Target, a bacterial DUF488 domain-containing protein: MTDLAARLHGWGYEGRTVDDLIEFAHATASTVVVDVRLTPISRRPGFSKRRLAAALDEAGLGYLHLRALGNPRDNRPGFAEPATPAGAAAHRRFASEVLTTEGARAAVDRLVELAGVTDLVVVCFEADQTTCHRRLVIEAVASHQLVAA

Starting nanobody (VHH): EVQLVESGGGLVQAGDSLRLSCTASGRSISGLTVAWFRQAPGKEREFVSVIRLYDDTTDYADSVRGRFSISADSAKNTVYLQMNSLKPEDTAVYYCAVGPVPSPRGFGREKNYDHWGQGTQVTVSS

Structure prediction before any mutation:
Amino acid sequence: MTDLAARLHGWGYEGRTVDDLIEFAHATASTVVVDVRLTPISRRPGFSKRRLAAALDEAGLGYLHLRALGNPRDNRPGFAEPATPAGAAAHRRFASEVLTTEGARAAVDRLVELAGVTDLVVVCFEADQTTCHRRLVIEAVASHQLVAA
Amino acid sequence: EVQLVESGGGLVQAGDSLRLSCTASGRSISGLTVAWFRQAPGKEREFVSVIRLYDDTTDYADSVRGRFSISADSAKNTVYLQMNSLKPEDTAVYYCAVGPVPSPRGFGREKNYDHWGQGTQVTVSS
């Protein structure tokens, strides 16, 4: 059984450029960039949804925005301190309240299907994956594969 | 290995409609991209329409936009091309093709598609 979660590569645009993302996608043999931001708007050049999708297309890469996997604004402060009780509570809340929604389960199904075709880059802001919900998204793909087996 | 079977071709009069089907077997197409191409006698094969199945993005050649509509039924592993207001110029062998084509720049490029059906004839008389 293929470990589909291993085909998902987390990446954050903090302190980085769209060209860095494209380079990372090519280095990991990823052909689709998956955007797990709740609101894909950014002051960093090229990282708002439309401009990002256009730049990726120019490089031959797909773009998929999965809003249902976004982290609620009021749950984000805990993620900044992941090794604290507040961080643990924020992680549990994301898992129990976001990942259990019908929309999030459908989005995880989509990720599992797509990971069967290509490696993927999973994008949010934070360069440090330990401070971003994208790690929990990738773990959800692993858990889904075990249950679906 | 993916195998594709087209159906629904035939002889019709100008102004008529036809619906083509492309059914895949051997693997699910739900993460892939499926396109229709066509080849008229004496002409090069040309792009007609595409659906990217991971987000249902569609596109069409200018010559068919507004008349043709592409859709999918993932449960049946099938893609459809609804062809309305058919013209004699639409006469061709229609091929479906599938591949991992992630971005719009690649949609119309034949070499991006790994597997092809045998084609179905559509003939539109005036």

The site ran from the target's helical D57 and E58, across a loop (G60, L61) and strand residues (V32, G62 to L64), to a helix bearing R110, E113, L114 and V117, with loop residues T31 and T118 alongside. The nanobody initially met it with L32 in CDR1, Y54 in CDR2 and P102 to R105 in CDR3. Numbering is sequential along each chain, and all mutations were in the nanobody.

Nothing was measured in a lab: both the structures and the outcomes came from computer prediction.

## Variant 1: G106R

G106R, in CDR3, came out ahead of the starting design in the prediction. The glycine had made no lasting contact, and the arginine only grazed the target's A59 and G60. Nearby, the binder's P102 reached target V32, while S103 traded some packing for a hydrogen bond to the target's D57 backbone. The benefit may therefore have been indirect. This became the current lead.

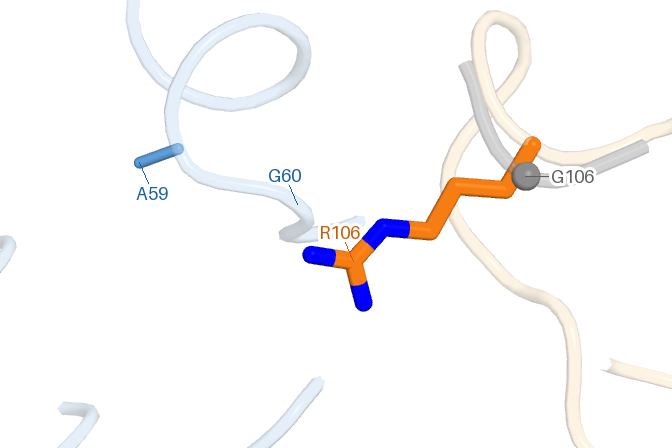
G106R near target A59 and G60, with the old side chain in gray, the new one in orange and target residues in blue. These views use one predicted model apiece and draw its polar contacts as dashes; the text counts only contacts that most of the models share.

## Variant 2: G31P

With G31P in CDR1, predicted affinity increased. Where glycine had brushed the target's L114 and V117, proline rested against both and against E113, and the binder's S30 gained a hydrogen bond to E113. A small nonpolar side chain plausibly suited this greasy helix face. The mutation was carried forward.

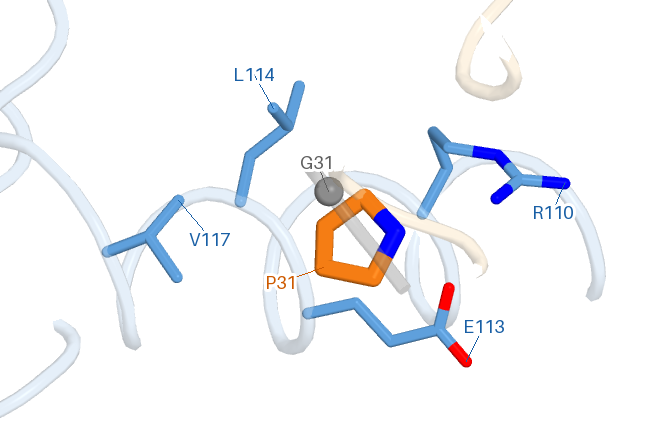
G31P beside target R110, E113, L114 and V117.

## Variant 3: D55V

D55V, in CDR2, was predicted to destabilize the complex severely. The aspartate had only skimmed the target's Y63 and L64, yet the variant could not be placed reliably. Such light contacts did not explain the loss; perhaps the branched valine disturbed the turn next to the binder's Y54.

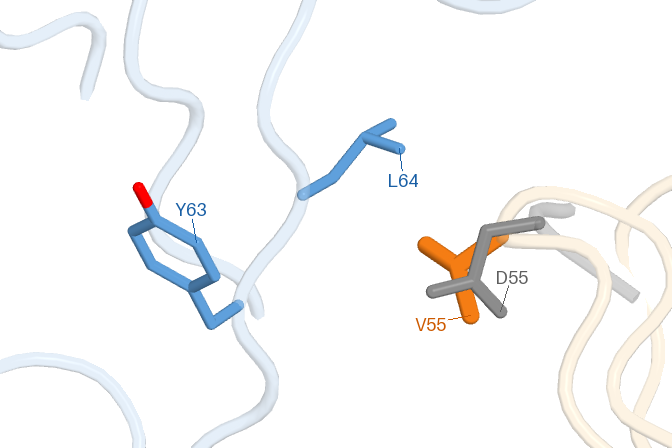
D55V near target Y63 and L64, with the variant laid onto the earlier design's pose.

## Variant 4: L32V and S103L

Pairing L32V in CDR1 with S103L in CDR3 greatly reduced predicted binding, and no trustworthy pose emerged. L32 had leaned on the target's V117, and S103 had hydrogen-bonded to the side chain and backbone of target D57. Valine has less reach and leucine lacks a hydroxyl, so either could have been responsible.

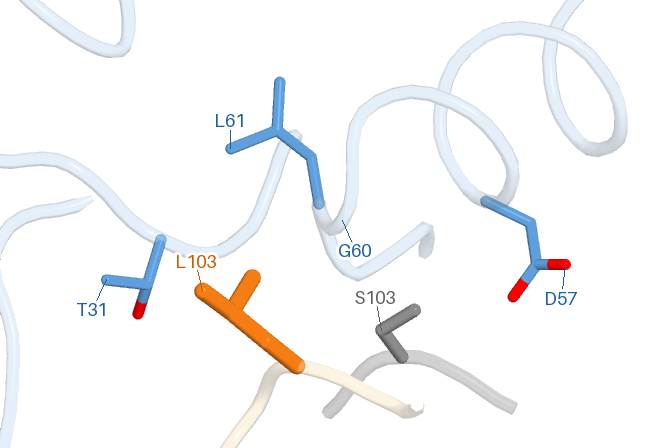
S103L among target T31, D57, G60 and L61.

## Variant 5: R27L and Y54Q

R27L in CDR1 together with Y54Q in CDR2 came out far behind in the prediction, with the docking left uncertain. R27 had merely grazed the target's V117, whereas Y54 had nestled among target V32, L64, R110 and L114. Losing an aromatic ring from that largely hydrophobic patch was the likelier cause, though neither mutation was tested alone.

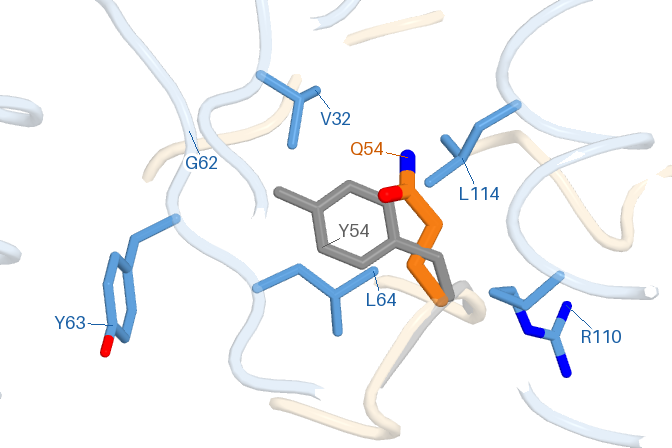
Y54Q with target V32, G62, Y63, L64, R110 and L114, the variant laid onto the earlier design's pose.

## Variant 6: S103G

On its own, S103G in CDR3 was predicted to be very harmful. The serine had bonded to the target's D57 and sat against G60; with glycine, no dependable pose was found. This suggested that the small hydroxyl side chain anchored the loop.

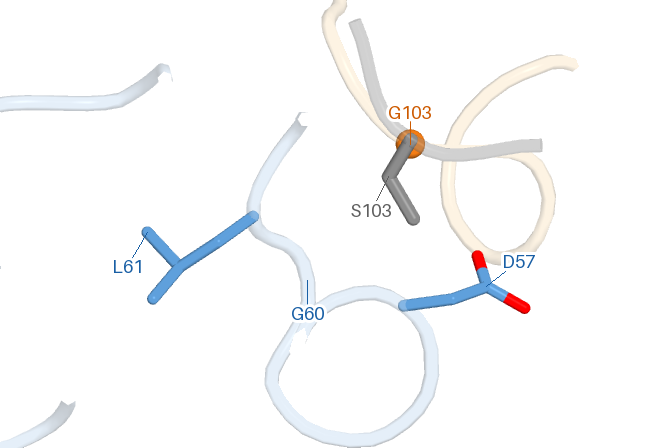
S103G beside target D57, G60 and L61.

## Variant 7: P31A

P31A, in CDR1, left predicted binding essentially unchanged. Alanine kept the contacts with the target's E113 and L114 but lost V117. Apparently a methyl group was enough and the proline ring was not essential. The current lead retained P31.

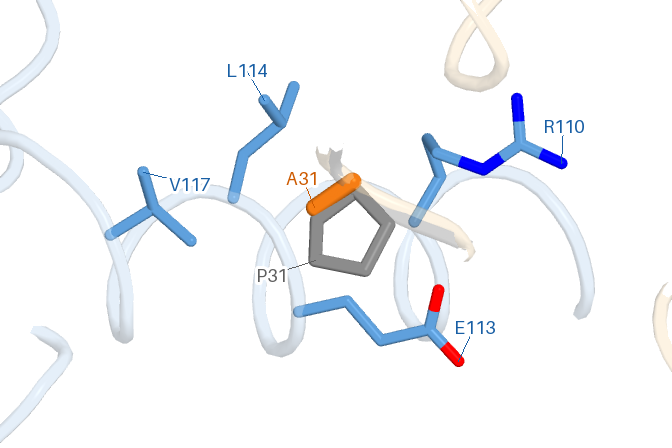
P31A facing target R110, E113, L114 and V117.

## Variant 8: P31G and T57D

Predicted affinity decreased when P31G in CDR1 was combined with T57D in CDR2. Glycine made only glancing contact with the target's E113, L114 and V117, and the binder's S30 lost its hydrogen bond to E113. Binder position 57 stayed clear of the target throughout. The result fit the earlier gain from G31P, although T57D may have contributed.

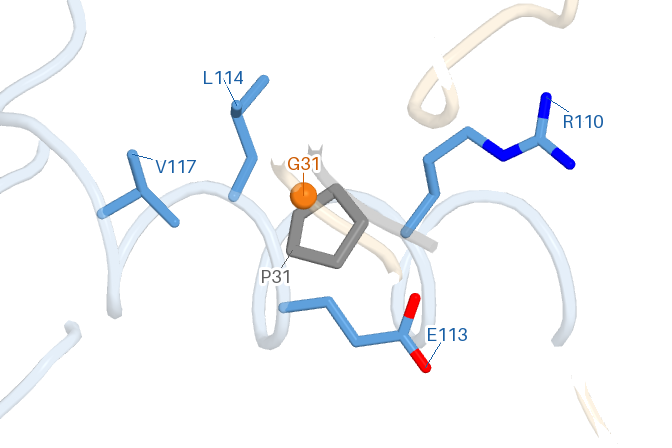
P31G against target R110, E113, L114 and V117.

## Variant 9: L53D

L53D, in CDR2, was predicted to be strongly destabilizing. Neither side chain made lasting contact with the target. Elsewhere, the binder's R105 gained a salt bridge to target D57 but lost its bond to the E58 backbone, and P102 lost target V32. These shifts hardly explained so large an effect; the leucine may have supported the binder's own loops.

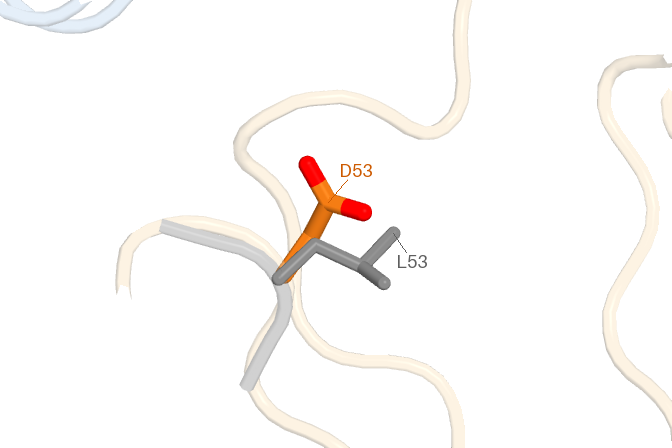
L53D, with no target residue close enough to be drawn.

## Variant 10: R105Y

Predicted binding fell sharply with R105Y in CDR3. Arginine had lain along the target's D57 and E58, forming a salt bridge with E58 and a hydrogen bond to its backbone. Tyrosine preserved only the bond from its own backbone to D57. A stiff aromatic ring seemed poorly suited to this acidic spot.

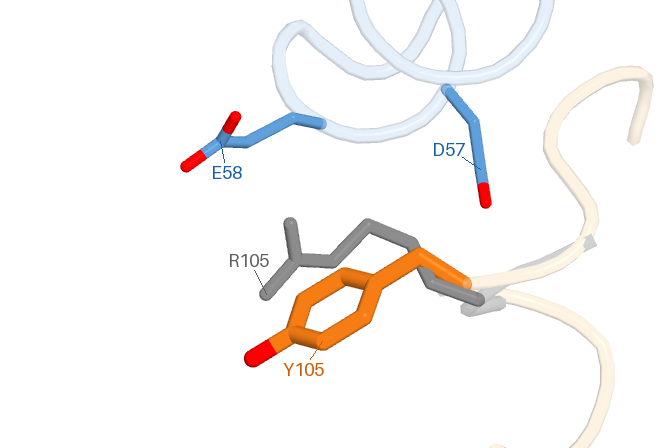
R105Y next to target D57 and E58.

## Variant 11: S30G and P100L

S30G in CDR1 plus P100L in CDR3 was predicted to be helpful. Glycine gave up the serine's hydrogen bond to the target's E113, but leucine reached target V117 and T118, where proline had made no consistent contact. The added hydrophobic packing was the probable source, though the two mutations were never separated. Both entered the current lead.

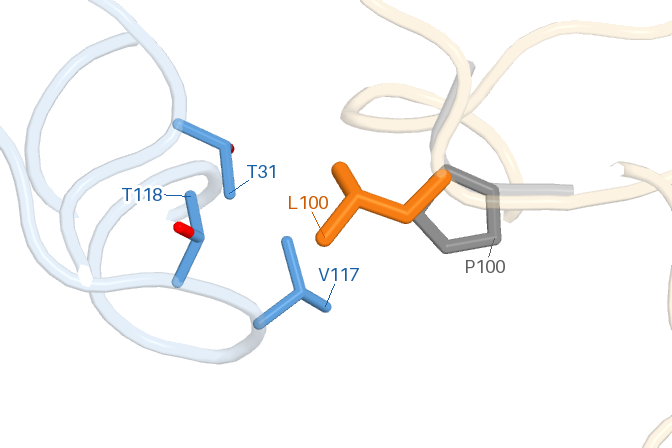
P100L with target T31, V117 and T118.

## Variant 12: R27S and S103G

Combining R27S in CDR1 with S103G in CDR3 put the variant far behind in the prediction. Position 27 lost its faint contact with the target's V117. G103 lost both hydrogen bonds to target D57, and the neighboring P102 came away from target T31, V32 and G62. Given variant 6, S103G could have accounted for the whole drop.

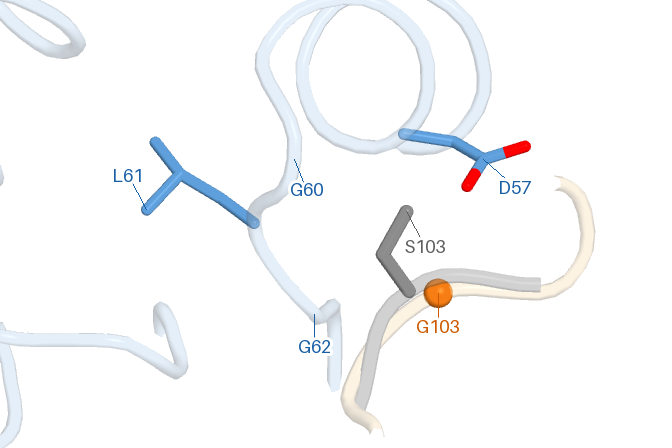
S103G near target D57, G60, L61 and G62.

## Variant 13: R105Q

R105Q, in CDR3, was predicted to be harmless. Glutamine no longer lay against the target's E58 as arginine had, but it kept the D57 contacts and hydrogen-bonded to the backbone of both residues. Set beside R105Y, this implied that a flexible polar side chain mattered more than positive charge. The current lead kept R105.

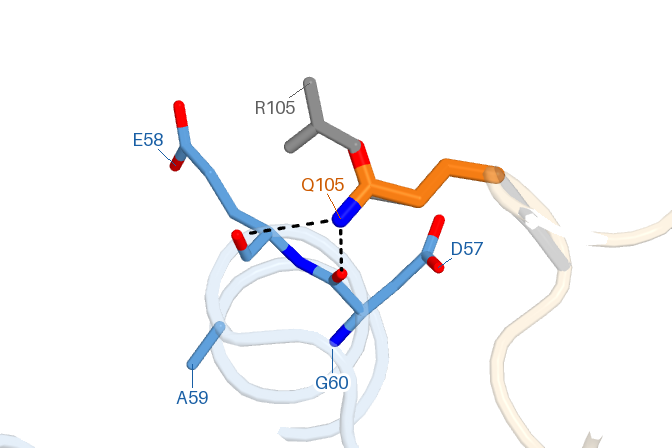
R105Q alongside target D57, E58, A59 and G60.

## Variant 14: S103R and R105F

The CDR3 pair S103R and R105F decreased predicted affinity steeply, and the binder changed pose. Both positions lost their hold on the target's D57: R103 just brushed target T31 and G60, and F105 made no lasting contact. A new salt bridge from binder D56 to target R110 did not compensate, and Y54 slipped off target L64 and R110. Either mutation could have been at fault.

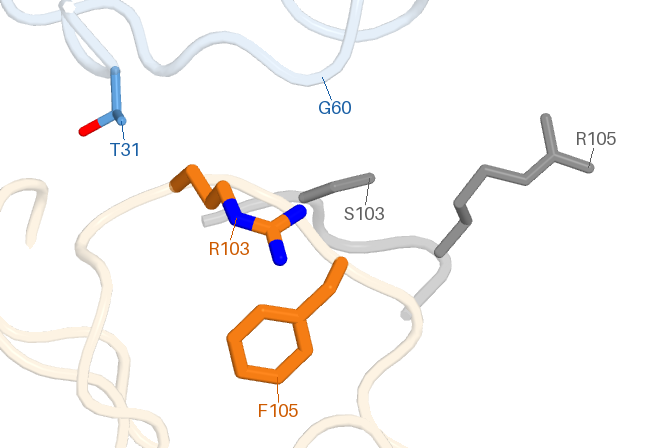
S103R and R105F with target T31 and G60, the old binder laid onto the new pose.

## Variant 15: R106S

R106S, in CDR3, came out about level in the prediction and was not adopted. Arginine had grazed the target's G60, while serine stayed out of contact. The gain in variant 1 may thus have come from replacing a flexible glycine, with little owed to arginine's charge.

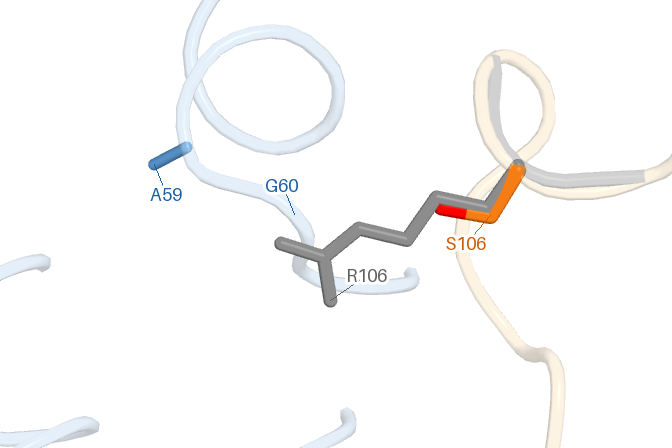
R106S near target A59 and G60.

## Variant 16: S103P

S103P, in CDR3, was predicted to destabilize the complex heavily. Proline still sat against the target's D57 and G60 but formed neither of the serine's hydrogen bonds, and the binder's P102 lost target G62. Lacking both a hydroxyl and a backbone NH, proline evidently could not do the same job by filling the space.

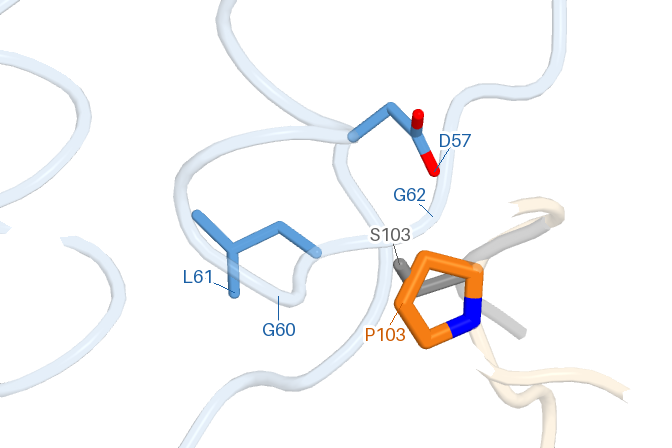
S103P among target D57, G60, L61 and G62.

## Variant 17: R52L

R52L, in CDR2, reduced predicted binding by a large margin. Arginine had lightly touched the target's G62 and Y63, and leucine engaged neither. The binder's Y54 also lost target V32, and S103 lost target L61. Possibly R52 had helped position both loops, since its own contacts were too slight to explain the result.

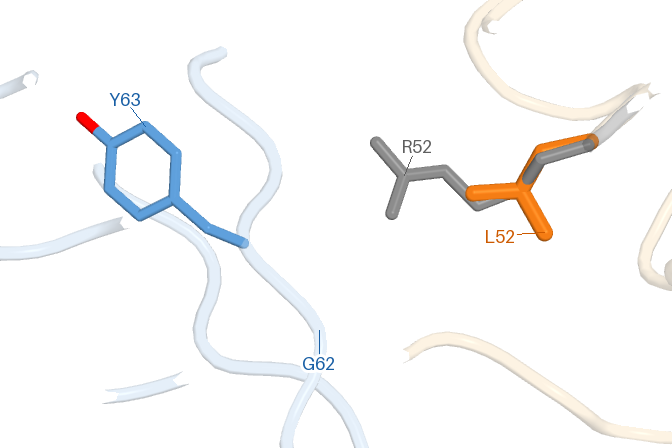
R52L beside target G62 and Y63.

## The resulting design

Variant 11 was the best overall. With S30G, G31P, P100L and G106R, it came out far ahead of the start in the prediction and had a confidently modelled interface.

Final sequence: EVQLVESGGGLVQAGDSLRLSCTASGRSIGPLTVAWFRQAPGKEREFVSVIRLYDDTTDYADSVRGRFSISADSAKNTVYLQMNSLKPEDTAVYYCAVGLVPSPRRFGREKNYDHWGQGTQVTVSS

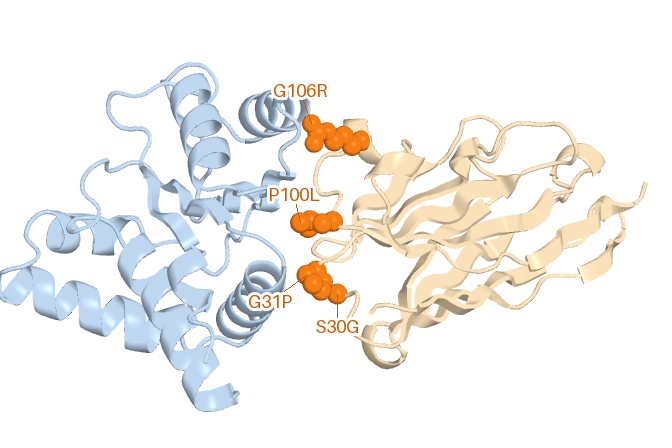
The final complex, with the target in pale blue, the binder in pale orange and the side chains that differ from the start as orange spheres.

## What this target wants

At the target's D57 and E58, the predictions favored hydrogen bonding: serine at binder position 103, where every variant with a replacement fared much worse, and a flexible polar residue such as arginine or glutamine at 105. P102 and P104 supplied the surrounding packing.

Along the target's L114, V117 and T118, they favored nonpolar contact: proline or alanine at binder position 31 and, on evidence from paired mutations only, leucine at 32 and 100. The aromatic Y54 covered the adjoining target V32 and L64, and also appeared worth keeping.

The predictions argued against aromatics at binder position 105 and glycine at 31 or 106. They also warned against treating the binder's R52, L53 and D55 as free positions: these made little or no target contact, yet the one substitution tried at each caused a large predicted loss.